Mutating a helical minibinder against elongation factor P

The target was elongation factor P from Flavobacteriales, with this sequence: MHTNIRKGLHIQHNKEVYKIIDFLHVKPGKGYAFVRTKLKNLITGHILENNFSAKHRVKEAKIVSDLYQYLYRDGEIFYFMNTINYNQIQIDKKLIKNHTDFLKEGIKLTIFFHVKSDNNQIALFLKMPPTVILKVKYTEKVRKIDTINTSSKIAILETGAKLLVPLFINTGEYIKINTDRTSYIERIRK

The starting binder was a miniprotein of 64 residues: SEEAAARGFRGARLMVSTIAESENNPELRRRADESMAQFRAEFQRKGLTRLLAELEREFEAAVS

This is the structural model for those sequences.
Amino acid sequence: MHTNIRKGLHIQHNKEVYKIIDFLHVKPGKGYAFVRTKLKNLITGHILENNFSAKHRVKEAKIVSDLYQYLYRDGEIFYFMNTINYNQIQIDKKLIKNHTDFLKEGIKLTIFFHVKSDNNQIALFLKMPPTVILKVKYTEKVRKIDTINTSSKIAILETGAKLLVPLFINTGEYIKINTDRTSYIERIRK
Amino acid sequence: SEEAAARGFRGARLMVSTIAESENNPELRRRADESMAQFRAEFQRKGLTRLLAELEREFEAAVS
């Protein structure tokens, strides 16, 4: 019996889906060989350290992803269209979490699924595009410099998101944002 | 809001129209047509039929 443990493998463990991010085969001088693993939960991001018997075969999880376009929101349901096959899907707000800060109709993002059967796919999480362009709904006017680090100010975007922007940014302008850091990249000229 | 719904519809229509120009895949055209029909039905179900009519005229004008 061989273990099928490998770095990058997606597995089902304790009814949840993990990615194996690291592993080490251990052969003690006494005792049974085992595999020490680090498992990253695909939904929560939690790291779990777990030992498997050296002969254990983990249950693989088939994970697929596709590029989707965000259509619109109706209450707690968000609608997306697959950019390849045009199927529409409904995603509950529980899965969207804080991504609403970047969700402007028309943006494209990746949705990951656990494939349980040919006709049963469960959405696991969304991956935002690395950048989005959003309009500044409101930002305060520049004030006198009475703090040492006054090089930025708060802006509220059309999505309701809040972030720090340079002082030269005005209400009504479009800005490019890093979605991983939720940070200003550049102003978009008309 | 109606503005958000309109943005979603325009985005979907634009995406579908770019693939329609590909014309080598009738199955994808059928899927795109079906998906747009679903979107139109949602507008009708929500009572947004006037907005839908405006969006359809907007698209037809742009194709001329």
């Amino acid at each position: 019996m061989h273990t099928n443990i490998r770095k990058g493998l997606h597995i089902q463990h304790n009814k949840e889906v993990y990615k194996i991010i690291d592993f080490l085969h251990v052969k003690p001088g006494k005792g049974y060989a085992f595999v020490r693993t680090k498992l990253k939960n695909l939904i929560t991001g939690h790291i779990l350290e777990n030992n498997f018997s050296a002969k254990h075969r983990v249950k693989e999880a088939k994970i697929v992803s596709d590029l989707y376009q965000y259509l619109y929101r109706d209450g707690e349901i968000f609608y997306f269209m697959n950019t390849i096959n045009y199927n529409q899907i409904q995603i509950d707000k529980k899965l969207i979490k804080n991504h609403t800060d970047f969700l402007k109709e028309g943006i494209k993002l990746t949705i990951f699924f656990h494939v349980k059967s040919d006709n049963n796919q469960i959405a696991l999480f969304l991956k935002m595009p690395p950048t989005v362009i959003l309009k500044v709904k409101y930002t305060e006017k520049v004030r006198k410099i009475d703090t040492i680090n006054t090089s930025s100010k708060i802006a509220i975007l059309e999505t309701g998101a809040k972030l720090l922007v340079p002082l030269f940014i005005n209400t009504g302008e479009y800005i490019k944002i890093n979605t991983d850091r939720t940070s200003y990249i550049e102003r978009i000229r008309k | 809001s109606e503005e958000a719904a309109a943005r979603g519809f325009r985005g979907a229509r634009l995406m579908v129209s770019t693939i329609a120009e590909s014309e080598n895949n009738p199955e994808l055209r059928r899927r795109a047509d079906e998906s747009m029909a679903q979107f139109r039905a949602e507008f009708q179900r929500k009572g947004l039929t006037r907005l839908l009519a405006e969006l359809e005229r907007e698209f037809e004008a742009a194709v001329s």

The site lay on the target's strands and neighboring loops. It offered aromatic and nonpolar side chains in L71, Y72, M81 and Y86, hydrogen-bonding amides in Q69 and Q88, and negative charges at D74 and E105. The binder met it with two helices. From the first, R7 formed a salt bridge with target E105, while M15, V16 and I19 rested against target Y86. From the second, L28, A32 and S35 also gathered around Y86, F39 lay on target L71 and Y72, and R45 and K46 paired with target D74.

All structures and binding outcomes here were predicted in silico, and none was measured. Each candidate carried one or two mutations and was compared with the working design, the best binder up to that point.

The first candidate combined S35E and K46N, and the result was a large predicted loss. Binder S35 had hydrogen-bonded to the backbone of target Y86 and to Q88, while binder K46 had made a hydrogen bond to target Y72 and a salt bridge with D74. Glutamate needs more room than serine, and asparagine lacks lysine's reach and charge. Either could have done the damage, and the model could no longer place the binder reliably.

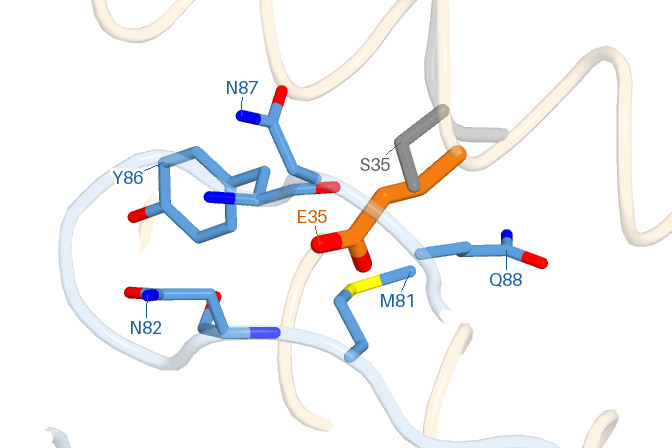
S35E overlaid on the earlier pose near target M81, Y86 and Q88, with the old side chain in gray, the new one in orange and target residues in blue. Each close-up shows one of several predicted models, with close polar atoms joined by dashes; the text follows the consensus of the predictions, so the two can differ.

R7H together with A32L scored far below the working design. Histidine is shorter than arginine and mostly neutral, so it would be a poor partner for target E105. Leucine added bulk where the small binder A32 had sat against target Y86. With no dependable structure for the pair, neither explanation could be singled out.

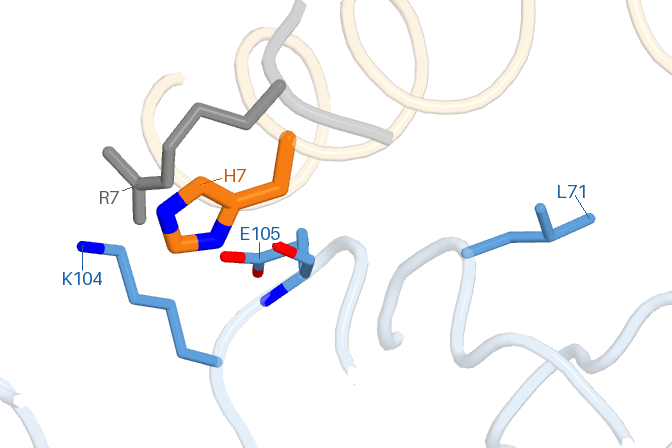
R7H superimposed on the earlier pose, with target L71, K104 and E105.

R31K, in the second helix, left predicted affinity about the same. The arginine had only grazed target N85 and Y86, and the lysine brushed those residues and N87. Exchanging one long positive side chain for another at this lightly engaged edge apparently mattered little, and R31 was retained.

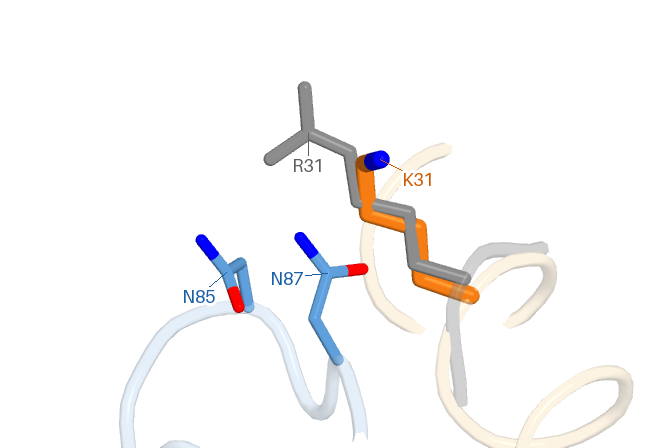
R31K beside target N85 and N87.

S35L was strongly disfavored by the calculation, which found no convincing binding arrangement. Leucine has no hydroxyl to continue the serine's side-chain hydrogen bonding near target Y86 and Q88, and it takes up much more space. Both this candidate and the one containing S35E were consistent with a tight spot that suits a small polar residue.

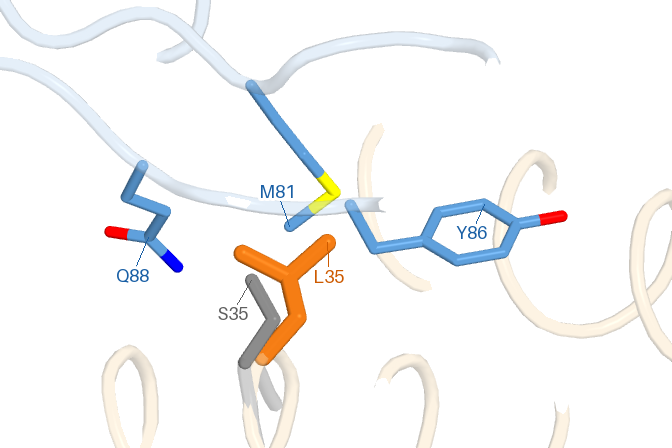
S35L laid onto the earlier pose among target M81, Y86 and Q88.

A32I brought a clear predicted loss and an uncertain pose. The alanine's methyl group had fitted against target Y86, and a branched isoleucine probably crowded the ring, as leucine may have done earlier. A larger hydrophobic side chain helps only where there is space for it to fill.

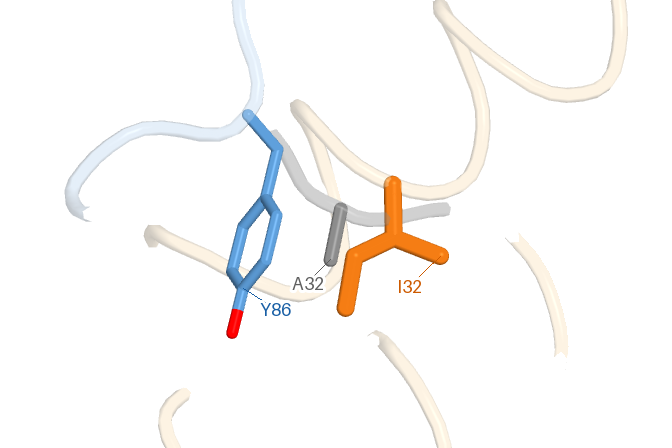
A32I next to target Y86.

With E21R, near the end of the first helix, predicted affinity was much higher. Neither the glutamate nor the arginine kept a steady contact with the target, but the binder shifted its position. Binder R7 traded its salt bridge with target E105 for a hydrogen bond to the backbone of R73, binder R10 took over E105, and binder L14 settled onto target L71. Meanwhile, binder G11 lost a backbone hydrogen bond to target Q69, and binder M15 left target T83.

The gain may have come from this new seating, although the contacts did not reveal why reversing the charge at position 21 produced it. The E21R binder became the working design.

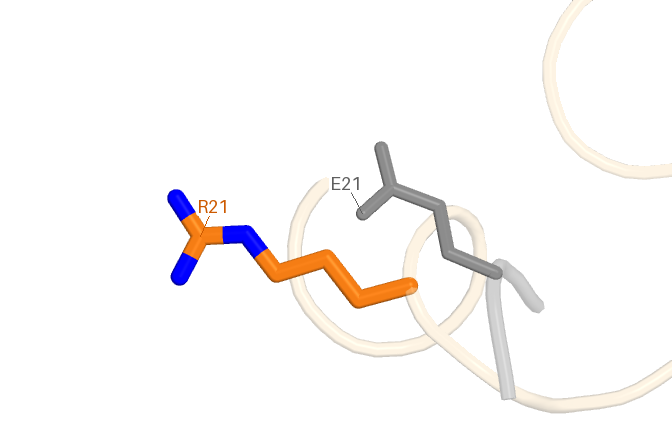
E21R with the old binder laid onto the new pose and no target residue near enough to draw.

Adding R31K and Q38E to that design gave a large predicted loss, with no trustworthy pose. In the shifted complex, binder R31 lay against target N85 and Y86, and binder Q38 against target Q88. R31K had been neutral before, but the arginine was now more closely engaged, so the earlier result could not clear it.

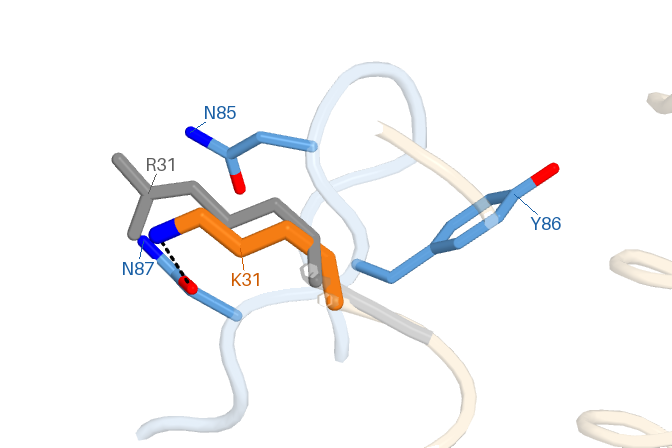
R31K alongside target N85, Y86 and N87.

Q38E alone also scored far below the working design, and again the binder's placement was uncertain. This mutation was therefore enough to cause a loss without R31K. Glutamate keeps nearly the shape of glutamine but replaces a neutral amide with a negative charge, which may have been awkward beside target Q88 in this design.

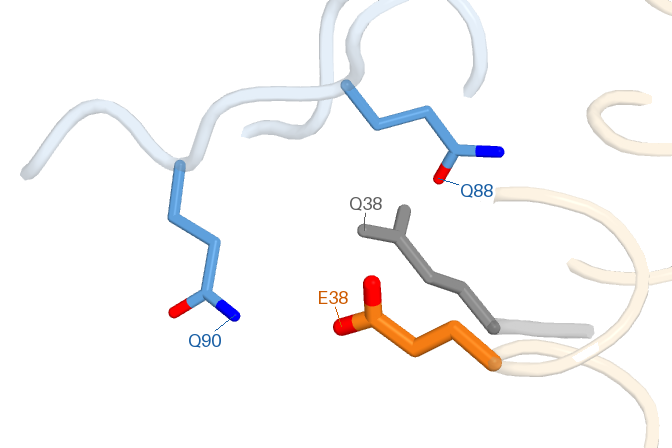
Q38E overlaid on the earlier pose, with target Q88 and Q90.

Pairing G8L with Q38E produced a large predicted gain. Binder G8, with no side chain, had hardly reached target Y72, whereas the leucine packed against it. Binder E38 rested on target Q88 as the glutamine had, and the salt bridge from binder K46 to target D74 was lost.

Since Q38E alone had been disfavored on the same working design, the comparison pointed to G8L as the helpful change. Leucine plausibly covered exposed aromatic surface, and it also supports a helix better than glycine does. G8L was never tried alone, so whether E38 helped or hindered in its company stayed unknown. Both mutations joined E21R in the working design.

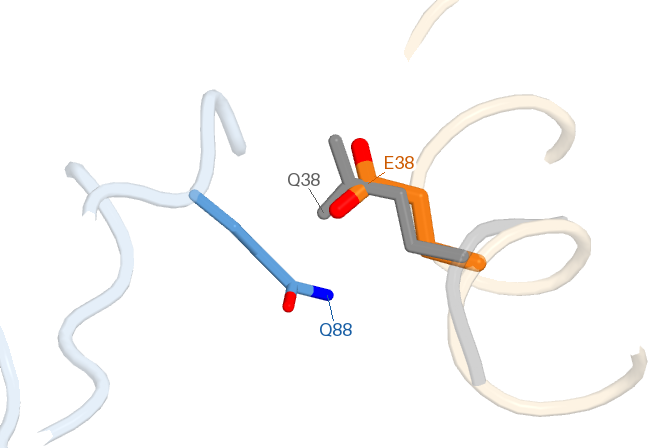
Q38E against target Q88.

Q44E, in the second helix, made predicted affinity much lower. The glutamine had no lasting contact with the target, and the mutant gave no reliable complex to inspect. The contacts offered no explanation for this result.

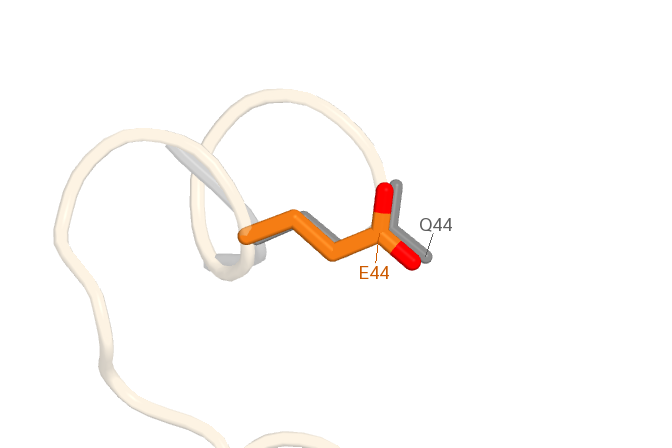
Q44E superimposed on the earlier pose, with no target residue close enough to show.

The calculation strongly disfavored L14Y combined with I19M and could not settle on a pose. Binder L14 had fitted against target L71, E105 and G106, and binder I19 against target Y86. Tyrosine may have been too large for the first spot, while flexible methionine may have matched the second less well than isoleucine. Their separate effects were not resolved.

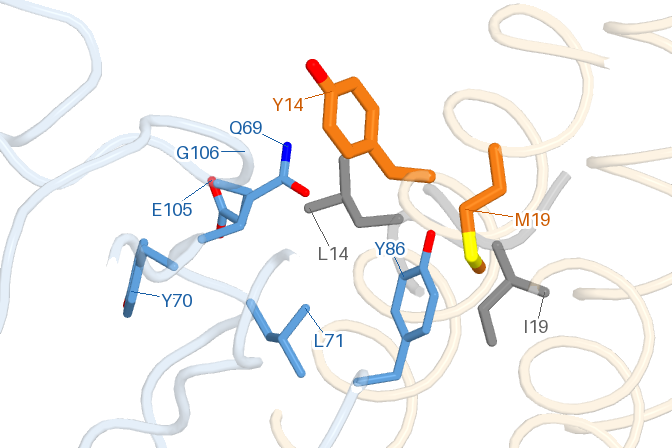
L14Y and I19M with target Q69, L71, Y86, E105 and G106.

S22D, in the loop after the first helix, led to a large predicted loss and left the binding geometry in doubt. The serine had formed a hydrogen bond with target Y86. Aspartate can accept such a bond but cannot normally donate one through its side chain, and its charge may have been costly beside the ring and the nonpolar residues around it.

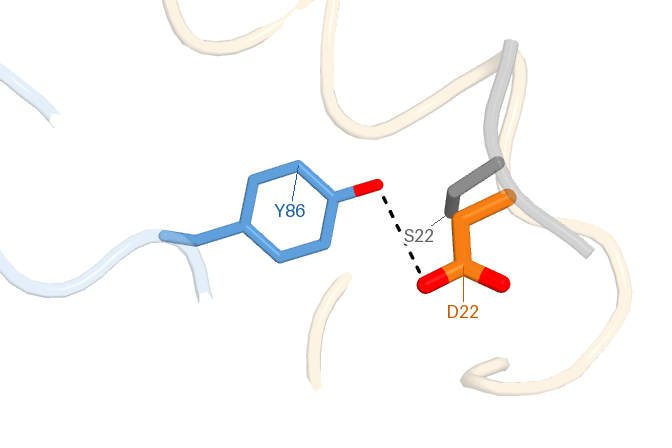
S22D near target Y86.

R7Q scored far below the working design. The arginine had hydrogen-bonded to the backbone of target R73, whereas the shorter, neutral glutamine only skimmed target L71, Y72, R73 and E105. Elsewhere, binder L14 gained contact with target Q69, and binder T18 and S22 with target Y86, without making up the difference. Arginine's reach and hydrogen-bond donors seemed important here, which also fitted the earlier candidate containing histidine.

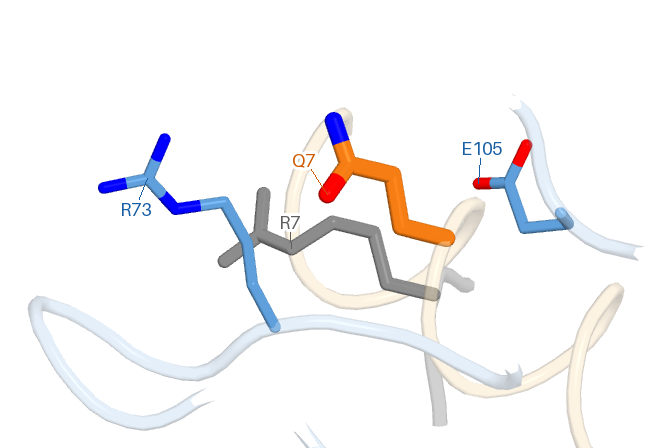
R7Q with target R73 and E105.

A12G together with Q44E made no appreciable difference to predicted affinity. Neither position held a steady target contact before or after, although binder S22 now packed against target Y86 and binder K46 regained its salt bridge with target D74. The contacts did not explain why Q44E was tolerated here after its large loss alone, which cautioned against drawing a chemical rule from either result. The working design stayed as it was.

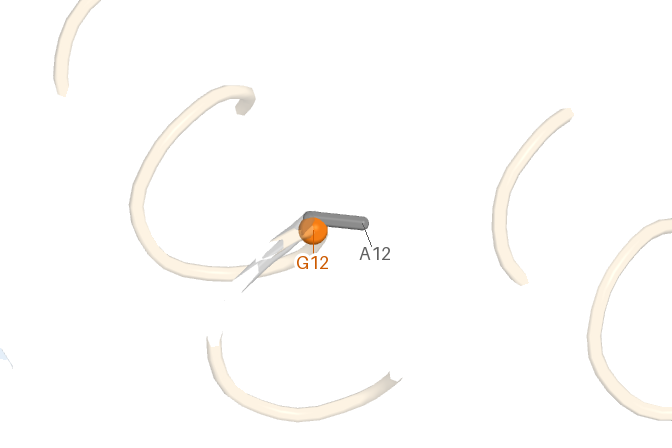
A12G, with no target residue within drawing distance.

For M15V, the prediction was a large loss with no well-defined complex. Binder M15 had extended from the first helix to target M81. Valine is also nonpolar, but it is shorter and less suited to a helix, so it probably could not maintain that contact.

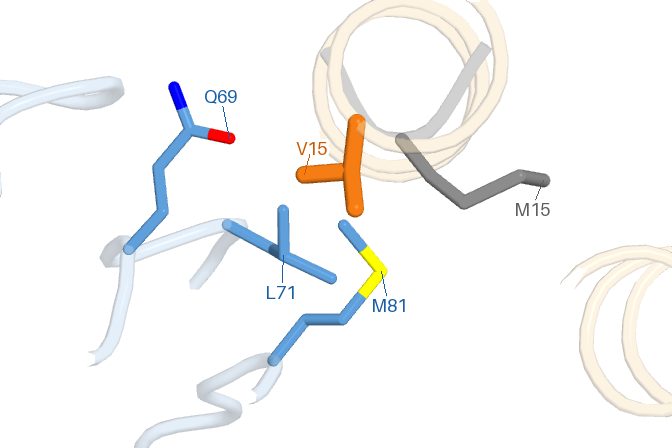
M15V laid onto the earlier pose, facing target Q69, L71 and M81.

I19F lowered predicted affinity sharply. The phenylalanine still lay against target Y86, and binder R10 added packing with target E105. However, binder S22 lost its hydrogen bond to Y86, and binder E38 lost contact with target Q88. The bigger ring appeared to preserve its own contact while disturbing the fit of other residues. Together with the candidate containing I19M, this suggested that shape mattered here as well as hydrophobicity.

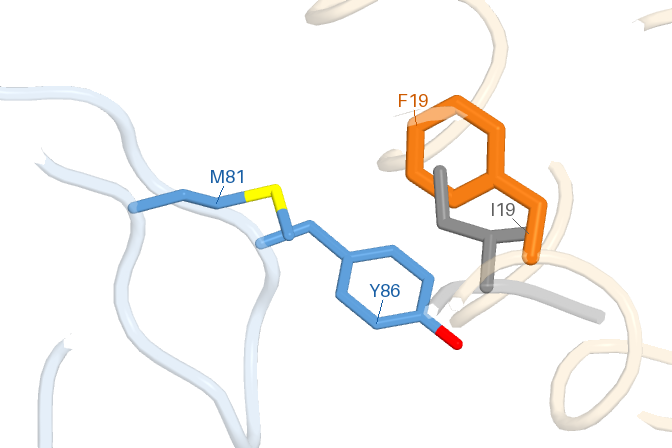
I19F beside target M81 and Y86.

L8Y with L14R was heavily disfavored by the calculation, and the binder could not be positioned with confidence. The mutations replaced one leucine on target Y72 and another on target L71, E105 and G106. Tyrosine may have been too bulky at position 8. Arginine at position 14 might have paired with E105, but it also put a charge against nonpolar L71. Either mutation could have accounted for the loss.

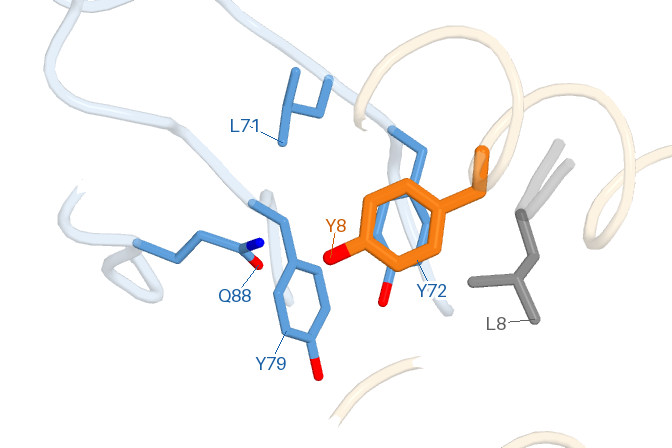
L8Y overlaid on the earlier pose, with target L71, Y72, Y79 and Q88.

The best design overall carried G8L, E21R and Q38E. It scored far above the starting binder, and its interface was predicted with confidence. Its sequence was: SEEAAARLFRGARLMVSTIARSENNPELRRRADESMAEFRAEFQRKGLTRLLAELEREFEAAVS

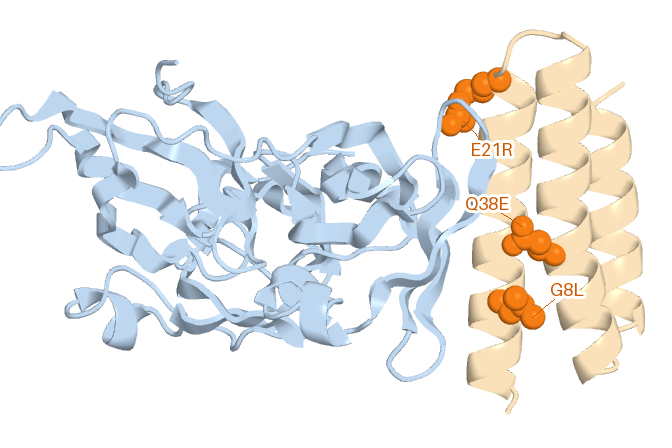
The whole final complex, with the target in pale blue, the binder in pale orange and the side chains that differ from the start as orange spheres.

The predictions favored a binder that covered the target's nonpolar strand surface with well-fitted side chains. Binder L8 lay on target Y72, L14 on L71, and the long M15 on M81, while binder F39, which was never varied, spanned L71, Y72 and Q88. Target Y86 was surrounded by binder I19, L28, R31 and A32, with a hydrogen bond from S22. Around that tyrosine, the calculation preferred isoleucine at position 19, a small alanine at 32 and neutral serines at 22 and 35.

Polar contacts bordered this surface. Binder R7 reached the backbone of target R73, R10 paired with E105, T18 hydrogen-bonded to Q69, and S35 to Q88. Of these, arginine at position 7 and serine at 35 had direct support from single mutations. Arginine at position 21 was favored too, apparently indirectly, although in the final model it lay near a like charge, target K108, as binder E42 did near target D74. The predictions argued against shortening the side chains at positions 7 and 15, adding bulk or negative charge around target Y86, and assuming that a mutation such as Q38E would behave the same way in every design.